Target, a DUF3237 family protein from Pseudomonadota: MMFPTLDDDSARFGLRLALRLAVTLGPDEEMGACAGGLRRNYPITGGCFVGRNIRGAVIGSGADISVLRPDGICEVDALYRIRAEDGTIIVVHNHGLYDAPEFGPRGRDYLVTRPAFIAPTGQHDWLNRSLFIGTVDDIEGGVLVSCYEVHRSQAA

Starting nanobody: QVQLVESGGGLVQAGGSLRLSCTASGRTSSTYAMAWFRQAPGKERDRVSAILLEFGTTWYHDSVKGRFTISRDNAKNTVYLQMNSLKPEDTAVYYCAALDPFSPYRGRRFDYWGQGTQVTVSS

This is the structural model for those sequences.
Amino acid sequence: MMFPTLDDDSARFGLRLALRLAVTLGPDEEMGACAGGLRRNYPITGGCFVGRNIRGAVIGSGADISVLRPDGICEVDALYRIRAEDGTIIVVHNHGLYDAPEFGPRGRDYLVTRPAFIAPTGQHDWLNRSLFIGTVDDIEGGVLVSCYEVHRSQAA
Amino acid sequence: QVQLVESGGGLVQAGGSLRLSCTASGRTSSTYAMAWFRQAPGKERDRVSAILLEFGTTWYHDSVKGRFTISRDNAKNTVYLQMNSLKPEDTAVYYCAALDPFSPYRGRRFDYWGQGTQVTVSS
Repeated sequence: MMFPTLDDDSARFGLRLALRLAVTLGPDEEMGACAGGLRRNYPITGGCFVGRNIRGAVIGSGADISVLRPDGICEVDALYRIRAEDGTIIVVHNHGLYDAPEFGPRGRDYLVTRPAFIAPTGQHDWLNRSLFIGTVDDIEGGVLVSCYEVHRSQAA
Repeated sequence: QVQLVESGGGLVQAGGSLRLSCTASGRTSSTYAMAWFRQAPGKERDRVSAILLEFGTTWYHDSVKGRFTISRDNAKNTVYLQMNSLKPEDTAVYYCAALDPFSPYRGRRFDYWGQGTQVTVSS
């Protein structure tokens, strides 16, 4: 069996901004040591979002259930709901990895997520048919979550 | 509030050894990691080593790997830096810092810093 090549064809993928969410956070819920790592939760208290033909509010009942693993990687794992102005409720599940540069020669400030959506059948259900990657940026009172749809680039 | 006090610095000949200590006091329950930094005159502060207090996981800058060892005594709220095979290039003020590695949120990575302790390595 011949090995596949590692020729770089990354250009066959592209990213397109789909949603941006300003999520407010409540006080940290410190759990301390648990099986698999140290745990802390960040309650979600509200916020707002905008996207393609959609905008609305973050419902203030959910949390980021995070863990700091013994290898120094933090996993973020947020589960919450948003409400569009048309009344539609959408579930957001945003899982990601955070690798802080403070932990030595790995040297990377890496925070990348994979947000996923459960949208009901209707005008917003395109969210169910794509994979997304995301970023999380610190803002006053919470975080700014940006969700980018991953697509195959159309080759020339 | 957490206070950090370094000790153990001094003057040593090249090839010698020193052991730095950093003792934490105050509300230490949210201090999950500690690190050593150093700053030579006219240079930026460099990260030397870090340790996760609960797990003992360690990291080292390449320039000190194999020569320096970070360790902890959680019962004493103390972190140590054993520095062996010292070189004149290791001359610096060494700072202890405490951090919260969960902090992708709220903008804080290192909450508390010690006053520093001088290490001088003569040739």

The site spans a sheet and its neighbouring loops. On the target's strands, Leu25, Leu38, Tyr42, Leu68 and Val143 offer greasy surface beside the charged Arg40 and Asp64, while a loop presents Glu102 and Phe103. The nanobody meets the sheet mainly through CDR3 and CDR2. Numbering is sequential along each chain, with no antibody scheme applied.

All structures and binding effects here are computed, and none is an experimental finding. Each round makes swaps in the template, the best binder so far. Swapped residues always belong to the binder, and the partners they touch belong to the target.

## Round 1

The swaps are p.Tyr32Phe, p.Leu52Phe and p.Arg109Gln. Tyr32 in CDR1 hydrogen-bonds to target Glu30 and rests on Leu38, Leu52 in CDR2 meets Phe103, and Arg109 in CDR3 has no steady partner. Provided all three are present, the binder's predicted hold loosens sharply. No reliable pose emerges, so the lost hydroxyl and extra bulk are only suspects.

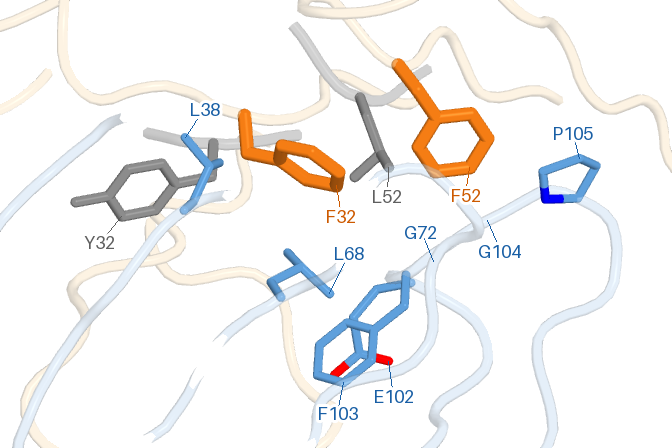
p.Tyr32Phe and p.Leu52Phe near target Leu38, Leu68 and Phe103, with old side chains gray, new ones orange and target residues blue. The close-ups each come from a single predicted structure, whose polar contacts are dashed; a bond that most other predictions lack is treated as absent in the text.

## Round 2

In CDR3, p.Leu99Ala, p.Arg109Lys and p.Phe110Tyr alter two residues touching target Glu102, Leu99 and Phe110; Leu99 also meets Phe103. The variant is predicted to associate less readily than the template. Lys109 gains a salt bridge to Glu102, but Ala99 loses contact and Tyr110 only grazes the loop, so reduced packing may outweigh the charge pair.

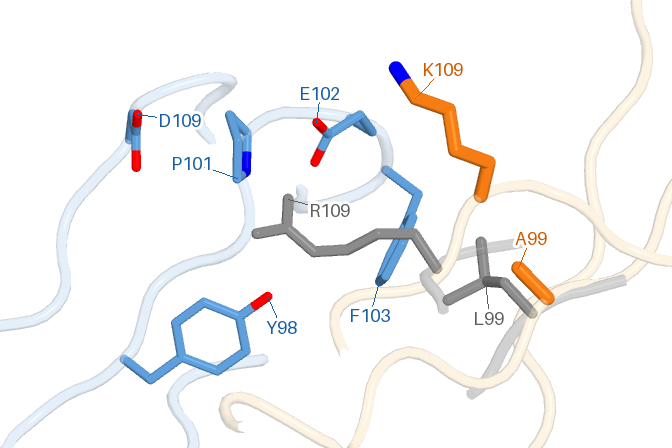
p.Arg109Lys and p.Leu99Ala beside target Glu102 and Phe103.

## Round 3

Here p.Phe55Met and p.Trp59Phe in CDR2 join p.Arg109Ser. Phe55 covers target Gly37, Leu38 and Pro70, and Trp59 lies on Gly104 and Pro105. With these swaps, the modelled complex seems far more loosely bound. Met55 leaves Gly37, Phe59 shifts toward Asp71 and Phe103, and Ser109 finds no partner. Broad rings plausibly cover these glycine and proline patches better.

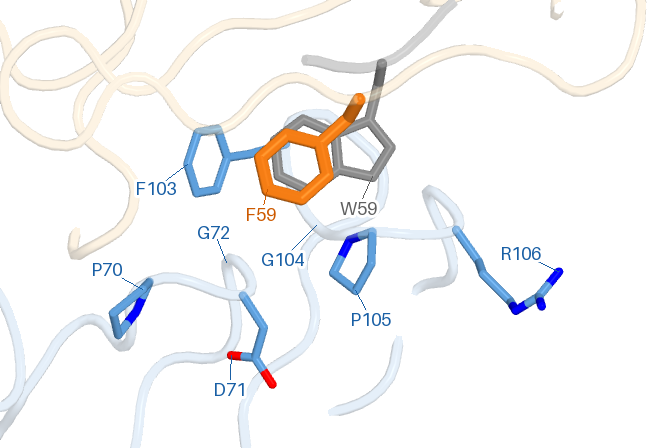
p.Trp59Phe among target Asp71, Phe103, Gly104 and Pro105.

## Round 4

Three tyrosines arrive: p.Trp59Tyr, p.Phe102Tyr and p.Pro104Tyr. Trp59 lies on the target's loop, Phe102 nestles among Leu38, Arg40, Val67 and Leu68, and Pro104 meets Tyr98. The predicted hold weakens greatly, and the binder has no dependable placement. A hydroxyl may be hard to bury at 102, and losing proline could reshape CDR3.

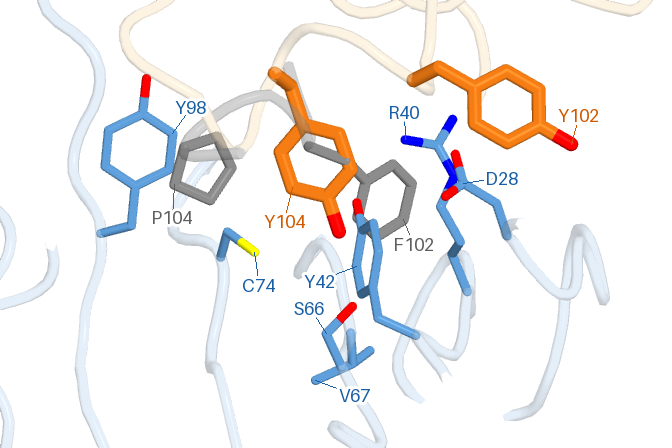
p.Phe102Tyr and p.Pro104Tyr, laid onto the earlier design's pose, near target Arg40, Val67 and Tyr98.

## Round 5

This round pairs p.Asp100Lys with p.Arg109Gly. Asp100 forms a salt bridge with target Arg40, while Arg109 is unpartnered. The variant is expected to associate less readily. Gly109 gains a backbone hydrogen bond to Glu102, but Lys100 touches nothing steadily. Reversing the charge beside Arg40 is a likely cost.

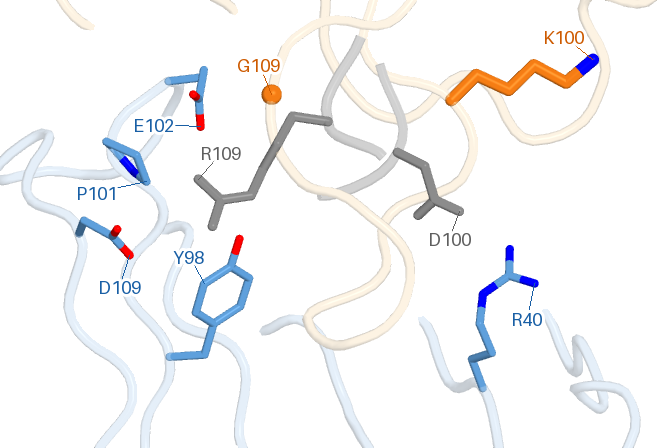
p.Arg109Gly and p.Asp100Lys with target Arg40 and Glu102.

## Round 6

The swaps p.Arg109Trp and p.Phe110Tyr replace the free arginine and the ring resting on target Glu102. With both, the computed complex seems much more loosely bound. The pose is too uncertain to read, though adjacent large aromatics might crowd the base of CDR3.

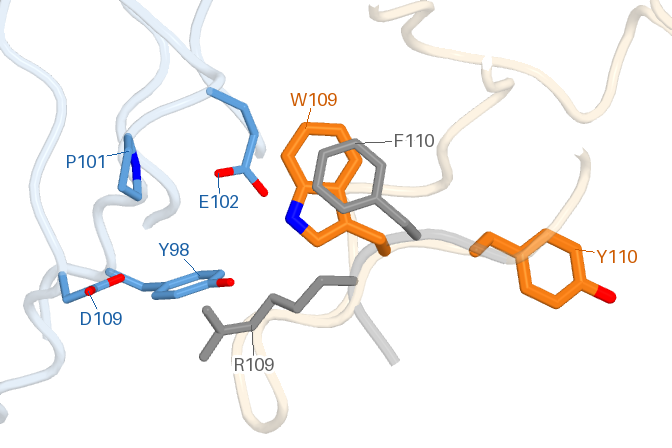
p.Arg109Trp and p.Phe110Tyr near target Tyr98 and Glu102.

## Round 7

Next come p.Gly107Ser and p.Asp111Ile in CDR3. Gly107 hydrogen-bonds through its backbone to target Asp138, and Asp111 has no lasting contact. Provided both are present, the predicted hold tightens, and this becomes the template. Ser107 keeps the backbone bond and Ile111 brushes Glu102. Removing an acid near that glutamate may help, as may a stiffer loop.

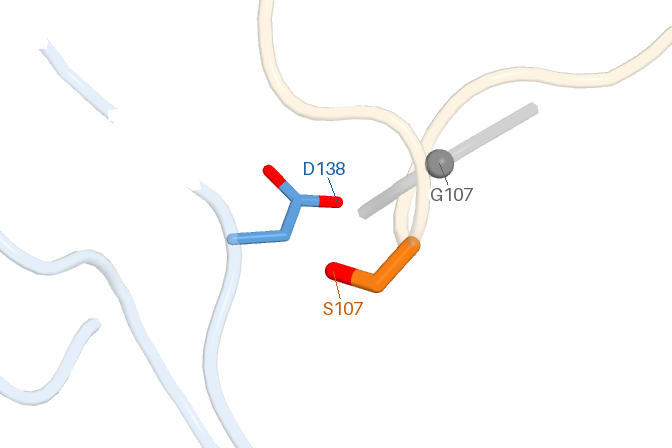
p.Gly107Ser beside target Asp138.

## Round 8

The swaps are p.Glu54Asp, p.Pro101Gly and p.Arg106Lys. In the new template, Glu54 touches target Leu38, Pro101 touches Phe103, and Arg106 pairs with Asp109 while its backbone bonds to Asp138. The variant is predicted to associate more readily, so all three carry forward. Asp54 and Lys106 keep the Leu38 and Asp138 contacts, Gly101 skims Arg40, and binder Tyr32 moves onto Leu68. The salt bridge goes, and the contacts do not explain the gain.

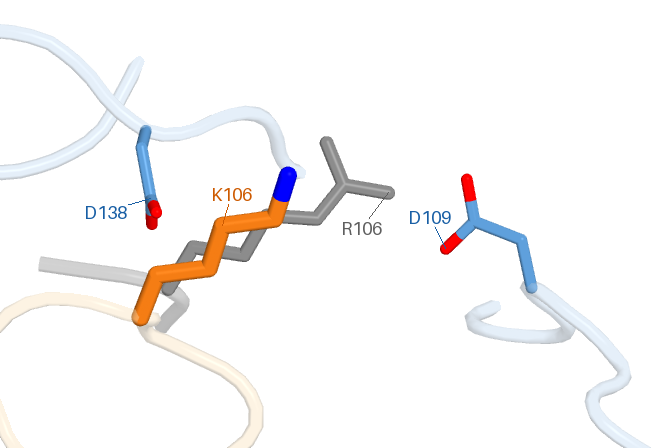
p.Arg106Lys with target Asp109 and Asp138.

## Round 9

This round combines p.Tyr32Leu, p.Leu52Phe and p.Ser103Pro. Tyr32 rests on target Leu68, Leu52 lightly touches the Leu68 to Gly72 turn and Phe103, and Ser103 hydrogen-bonds to Tyr42. With these, the modelled complex seems far looser. Phe52 and Pro103 both press on Leu68, while Leu32 hardly reaches it. Proline cannot donate a hydrogen bond to Tyr42, which may contribute.

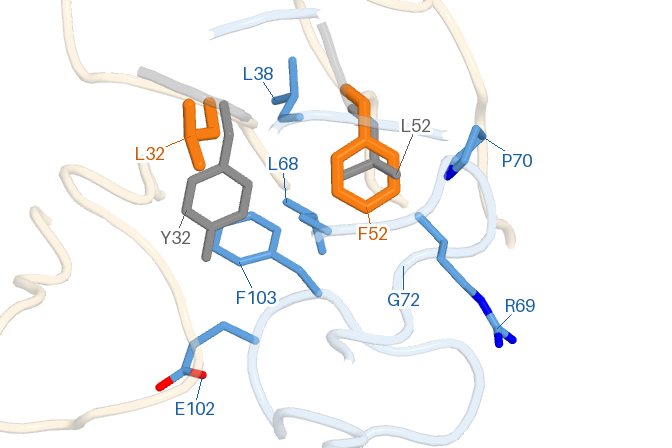
p.Leu52Phe and p.Tyr32Leu around target Leu38, Leu68 and Phe103.

## Round 10

The swaps are p.Phe55Lys, p.Leu99Asn and p.Tyr105Trp. Phe55 covers target Leu38 and Pro70, and Leu99 meets Glu102. Tyr105 sits among Leu25, Tyr42, Val136 and Val143, hydrogen-bonding to Asp64. The predicted hold loosens drastically, with no trustworthy pose. Placing a charge on a greasy patch while removing the tyrosine hydroxyl could disturb two anchors at once.

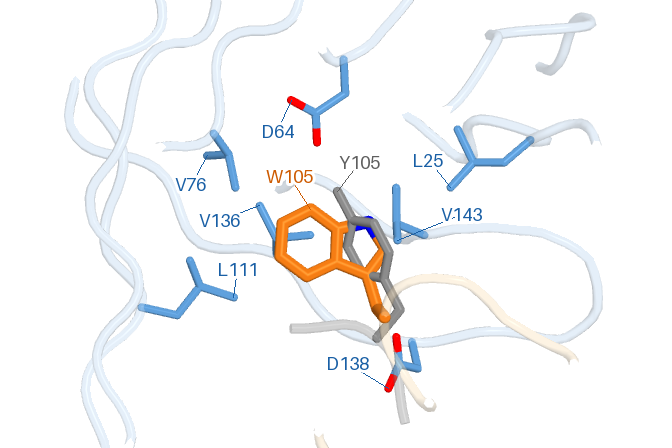
p.Tyr105Trp among target Leu25, Asp64, Val136 and Val143.

## Round 11

Now p.Tyr105Trp accompanies p.Tyr32Arg and p.Lys106His, changing residues that touch target Asp64, Leu68 and Asp138, respectively. The variant is predicted to associate less readily. Trp105 fills the pocket without bonding to Asp64, and His106 keeps the backbone bond. Arg32 pairs with Glu30 but sits near Arg40. Both that repulsion and the missing hydrogen bond are plausible costs.

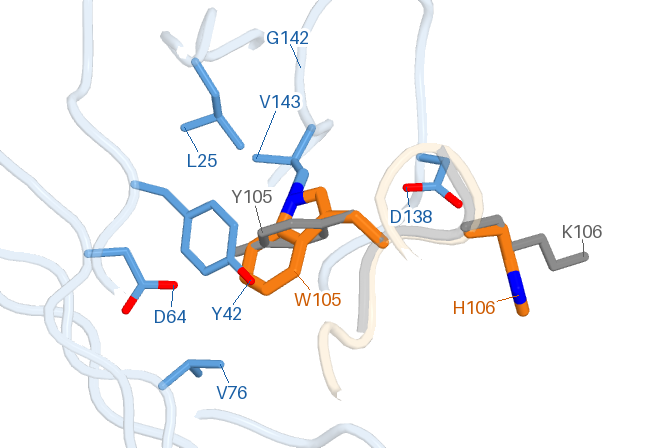
p.Tyr105Trp and p.Lys106His near target Tyr42, Asp64 and Asp138.

## Round 12

Here the swaps are p.Tyr32Leu, p.Ala50Val and p.Leu99Pro. Tyr32 meets target Leu68, Ala50 has no steady partner, and Leu99 meets Glu102. With them, the computed complex seems much looser. Leu32 lies against Leu38 and Leu68, Val50 grazes Glu102, and Pro99 loses contact. Proline may distort the start of CDR3.

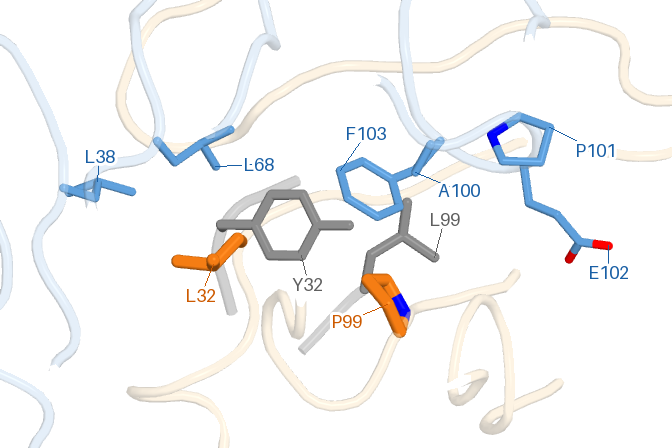
p.Tyr32Leu and p.Leu99Pro with target Leu38, Leu68 and Glu102.

## Round 13

This round pairs p.Leu53Ile, at a CDR2 position without steady contact, with p.Leu99Ser, which replaces a side chain lying on target Glu102. Provided both are present, the predicted hold slackens severely. No credible pose results, so neither swap can be singled out.

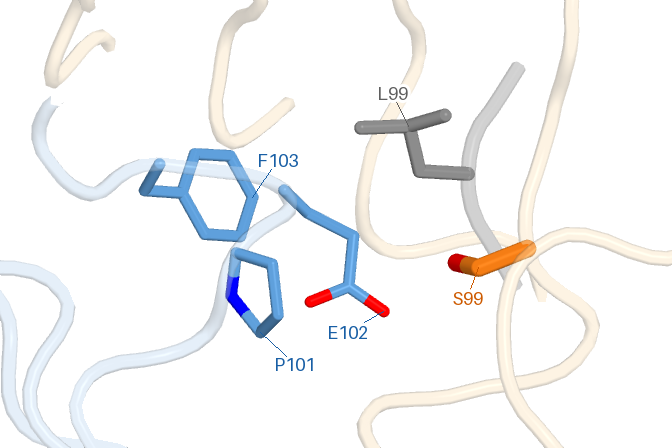
p.Leu99Ser beside target Pro101, Glu102 and Phe103.

## Round 14

The swaps p.Asp54Asn, p.Leu99Pro and p.Lys106Arg alter contacts with target Leu38, Glu102 and Asp138, respectively. The variant is expected to associate less readily. Asn54 stays on Leu38 and Pro99 brushes Phe103. Arg106 trades Asp138 for the backbone of Gly26, a partner that binder Arg108 loses, suggesting that the arginines compete.

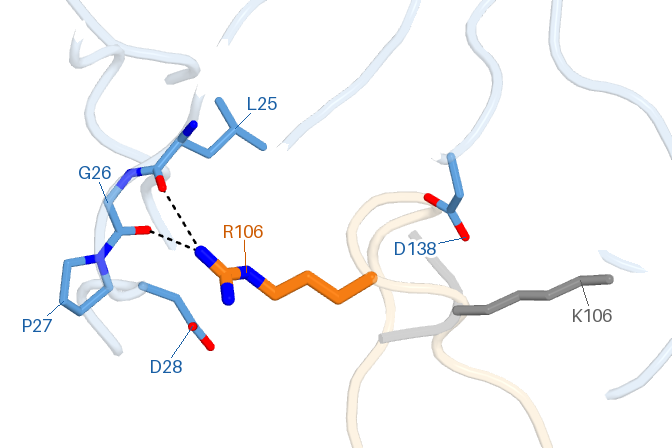
p.Lys106Arg near target Gly26, Asp28 and Asp138.

## Round 15

Next are p.Leu52Phe, p.Phe55Ser and p.Ser103Thr. Leu52 skims the target's turn, Phe55 covers Leu38 and Pro70, and Ser103 bonds to Tyr42. With these, the modelled complex seems far more loosely bound. Phe52 meets Leu68, Ser55 touches nothing steadily, and Thr103 rests on Tyr42 without the bond. Binder Thr57 also releases Pro70, so CDR2 probably loses its seat.

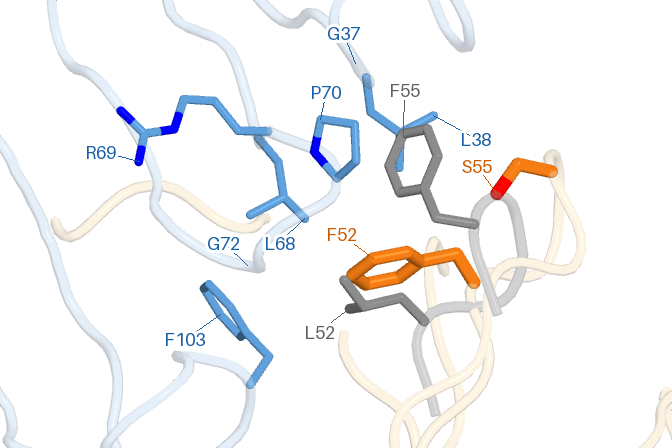
p.Leu52Phe and p.Phe55Ser with target Leu38, Leu68 and Pro70.

## Round 16

The swaps are p.Ser29Leu and p.Leu52Ser. Ser29 in CDR1 grazes target Glu30, and Leu52 lightly touches the turn and Phe103. The predicted hold loosens greatly. Leu29 settles against Glu30, while Ser52 loses contact. Leucine at 52 may be a useful space filler despite its light touch.

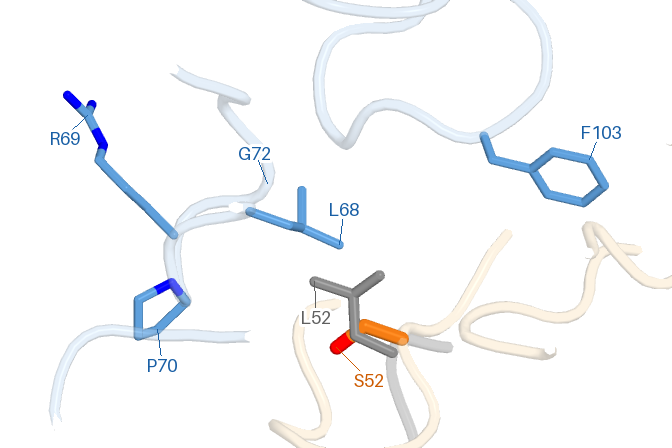
p.Leu52Ser near target Leu68, Pro70 and Phe103.

## Round 17

Here p.Leu99Ser returns with p.Thr31Ile and p.Phe110Lys. Of the old residues, only Leu99 has a steady partner, target Glu102. The variant is predicted to associate more readily and becomes the template. Ser99 and binder Ala97 now meet Phe103, and framework Phe37 reaches Glu102, while Ile31 and Lys110 stay unengaged. Less bulk may let the target's loop sit closer, but round 13 shows that serine's effect cannot be judged apart from its companions.

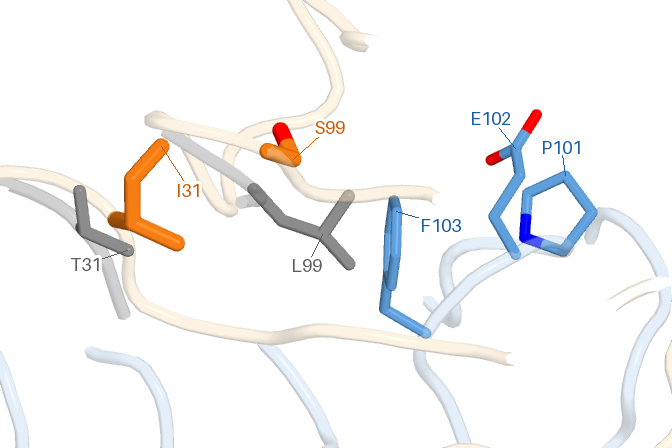
p.Leu99Ser and p.Thr31Ile, with target Glu102 and Phe103.

## Round 18

The swaps are p.Leu52Arg, p.Asp100Gly and p.Gly101Ser. Leu52 skims the turn, Asp100 bonds through its backbone to target Arg40, and Gly101 grazes Arg40. With these, the computed complex seems far looser. Arg52 bonds to the backbone of Arg69 and Pro70, Gly100 loses contact, and Ser101 still grazes Arg40. Binder Asp54 and Phe55 leave Leu38, suggesting that arginine displaces CDR2.

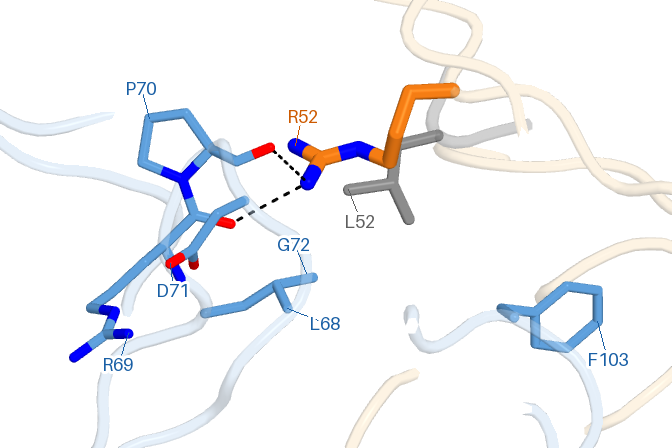
p.Leu52Arg among target Leu68, Arg69 and Pro70.

## The resulting design

The best design, from round 17, is: QVQLVESGGGLVQAGGSLRLSCTASGRTSSIYAMAWFRQAPGKERDRVSAILLDFGTTWYHDSVKGRFTISRDNAKNTVYLQMNSLKPEDTAVYYCAASDGFSPYKSRRKIYWGQGTQVTVSS

It carries the swaps of rounds 7, 8 and 17 and, in a confidently modelled pose, is predicted to bind far better than the start.

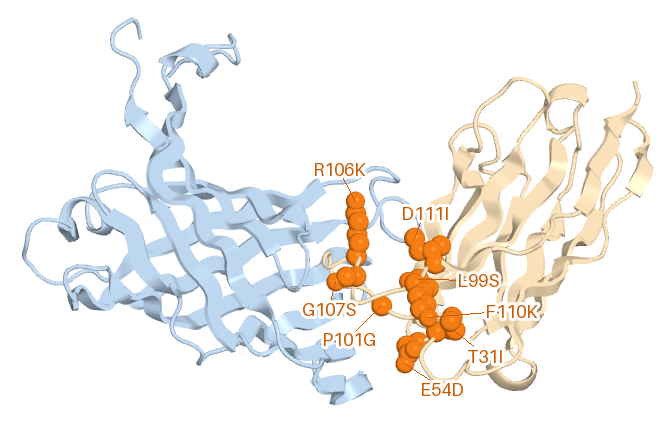
The whole final complex, with the target pale blue, the binder pale orange and side chains that differ from the start as orange spheres.

## What the target wants

The predictions favor a CDR3 anchored on the sheet. Binder Phe102 supplies a nonpolar ring between target Leu38 and Leu68, Ser103 a small hydroxyl for Tyr42, and Pro104 a compact fit against Val76 and Tyr98. Binder Tyr105 both fills a greasy pocket and bonds to Asp64. Binder Asp100 holds Arg40, the backbone at 106 and 107 holds Asp138, and Arg108 pairs with Asp28.

Elsewhere, they favor binder Tyr32 on target Leu68, a mid-sized leucine at 52, and broad rings at 55 and 59 over the glycine and proline patches. Target Glu102 and Phe103 are received by binder Phe37, Arg47, Ile111 and small side chains at 33, 35, 97 and 99.

The models argue against positive charge near target Arg40, proline at binder 99, tryptophan at 105, and replacing Tyr32, Leu52, Phe55 or Arg109. Since every round changes several residues, these preferences remain inferences.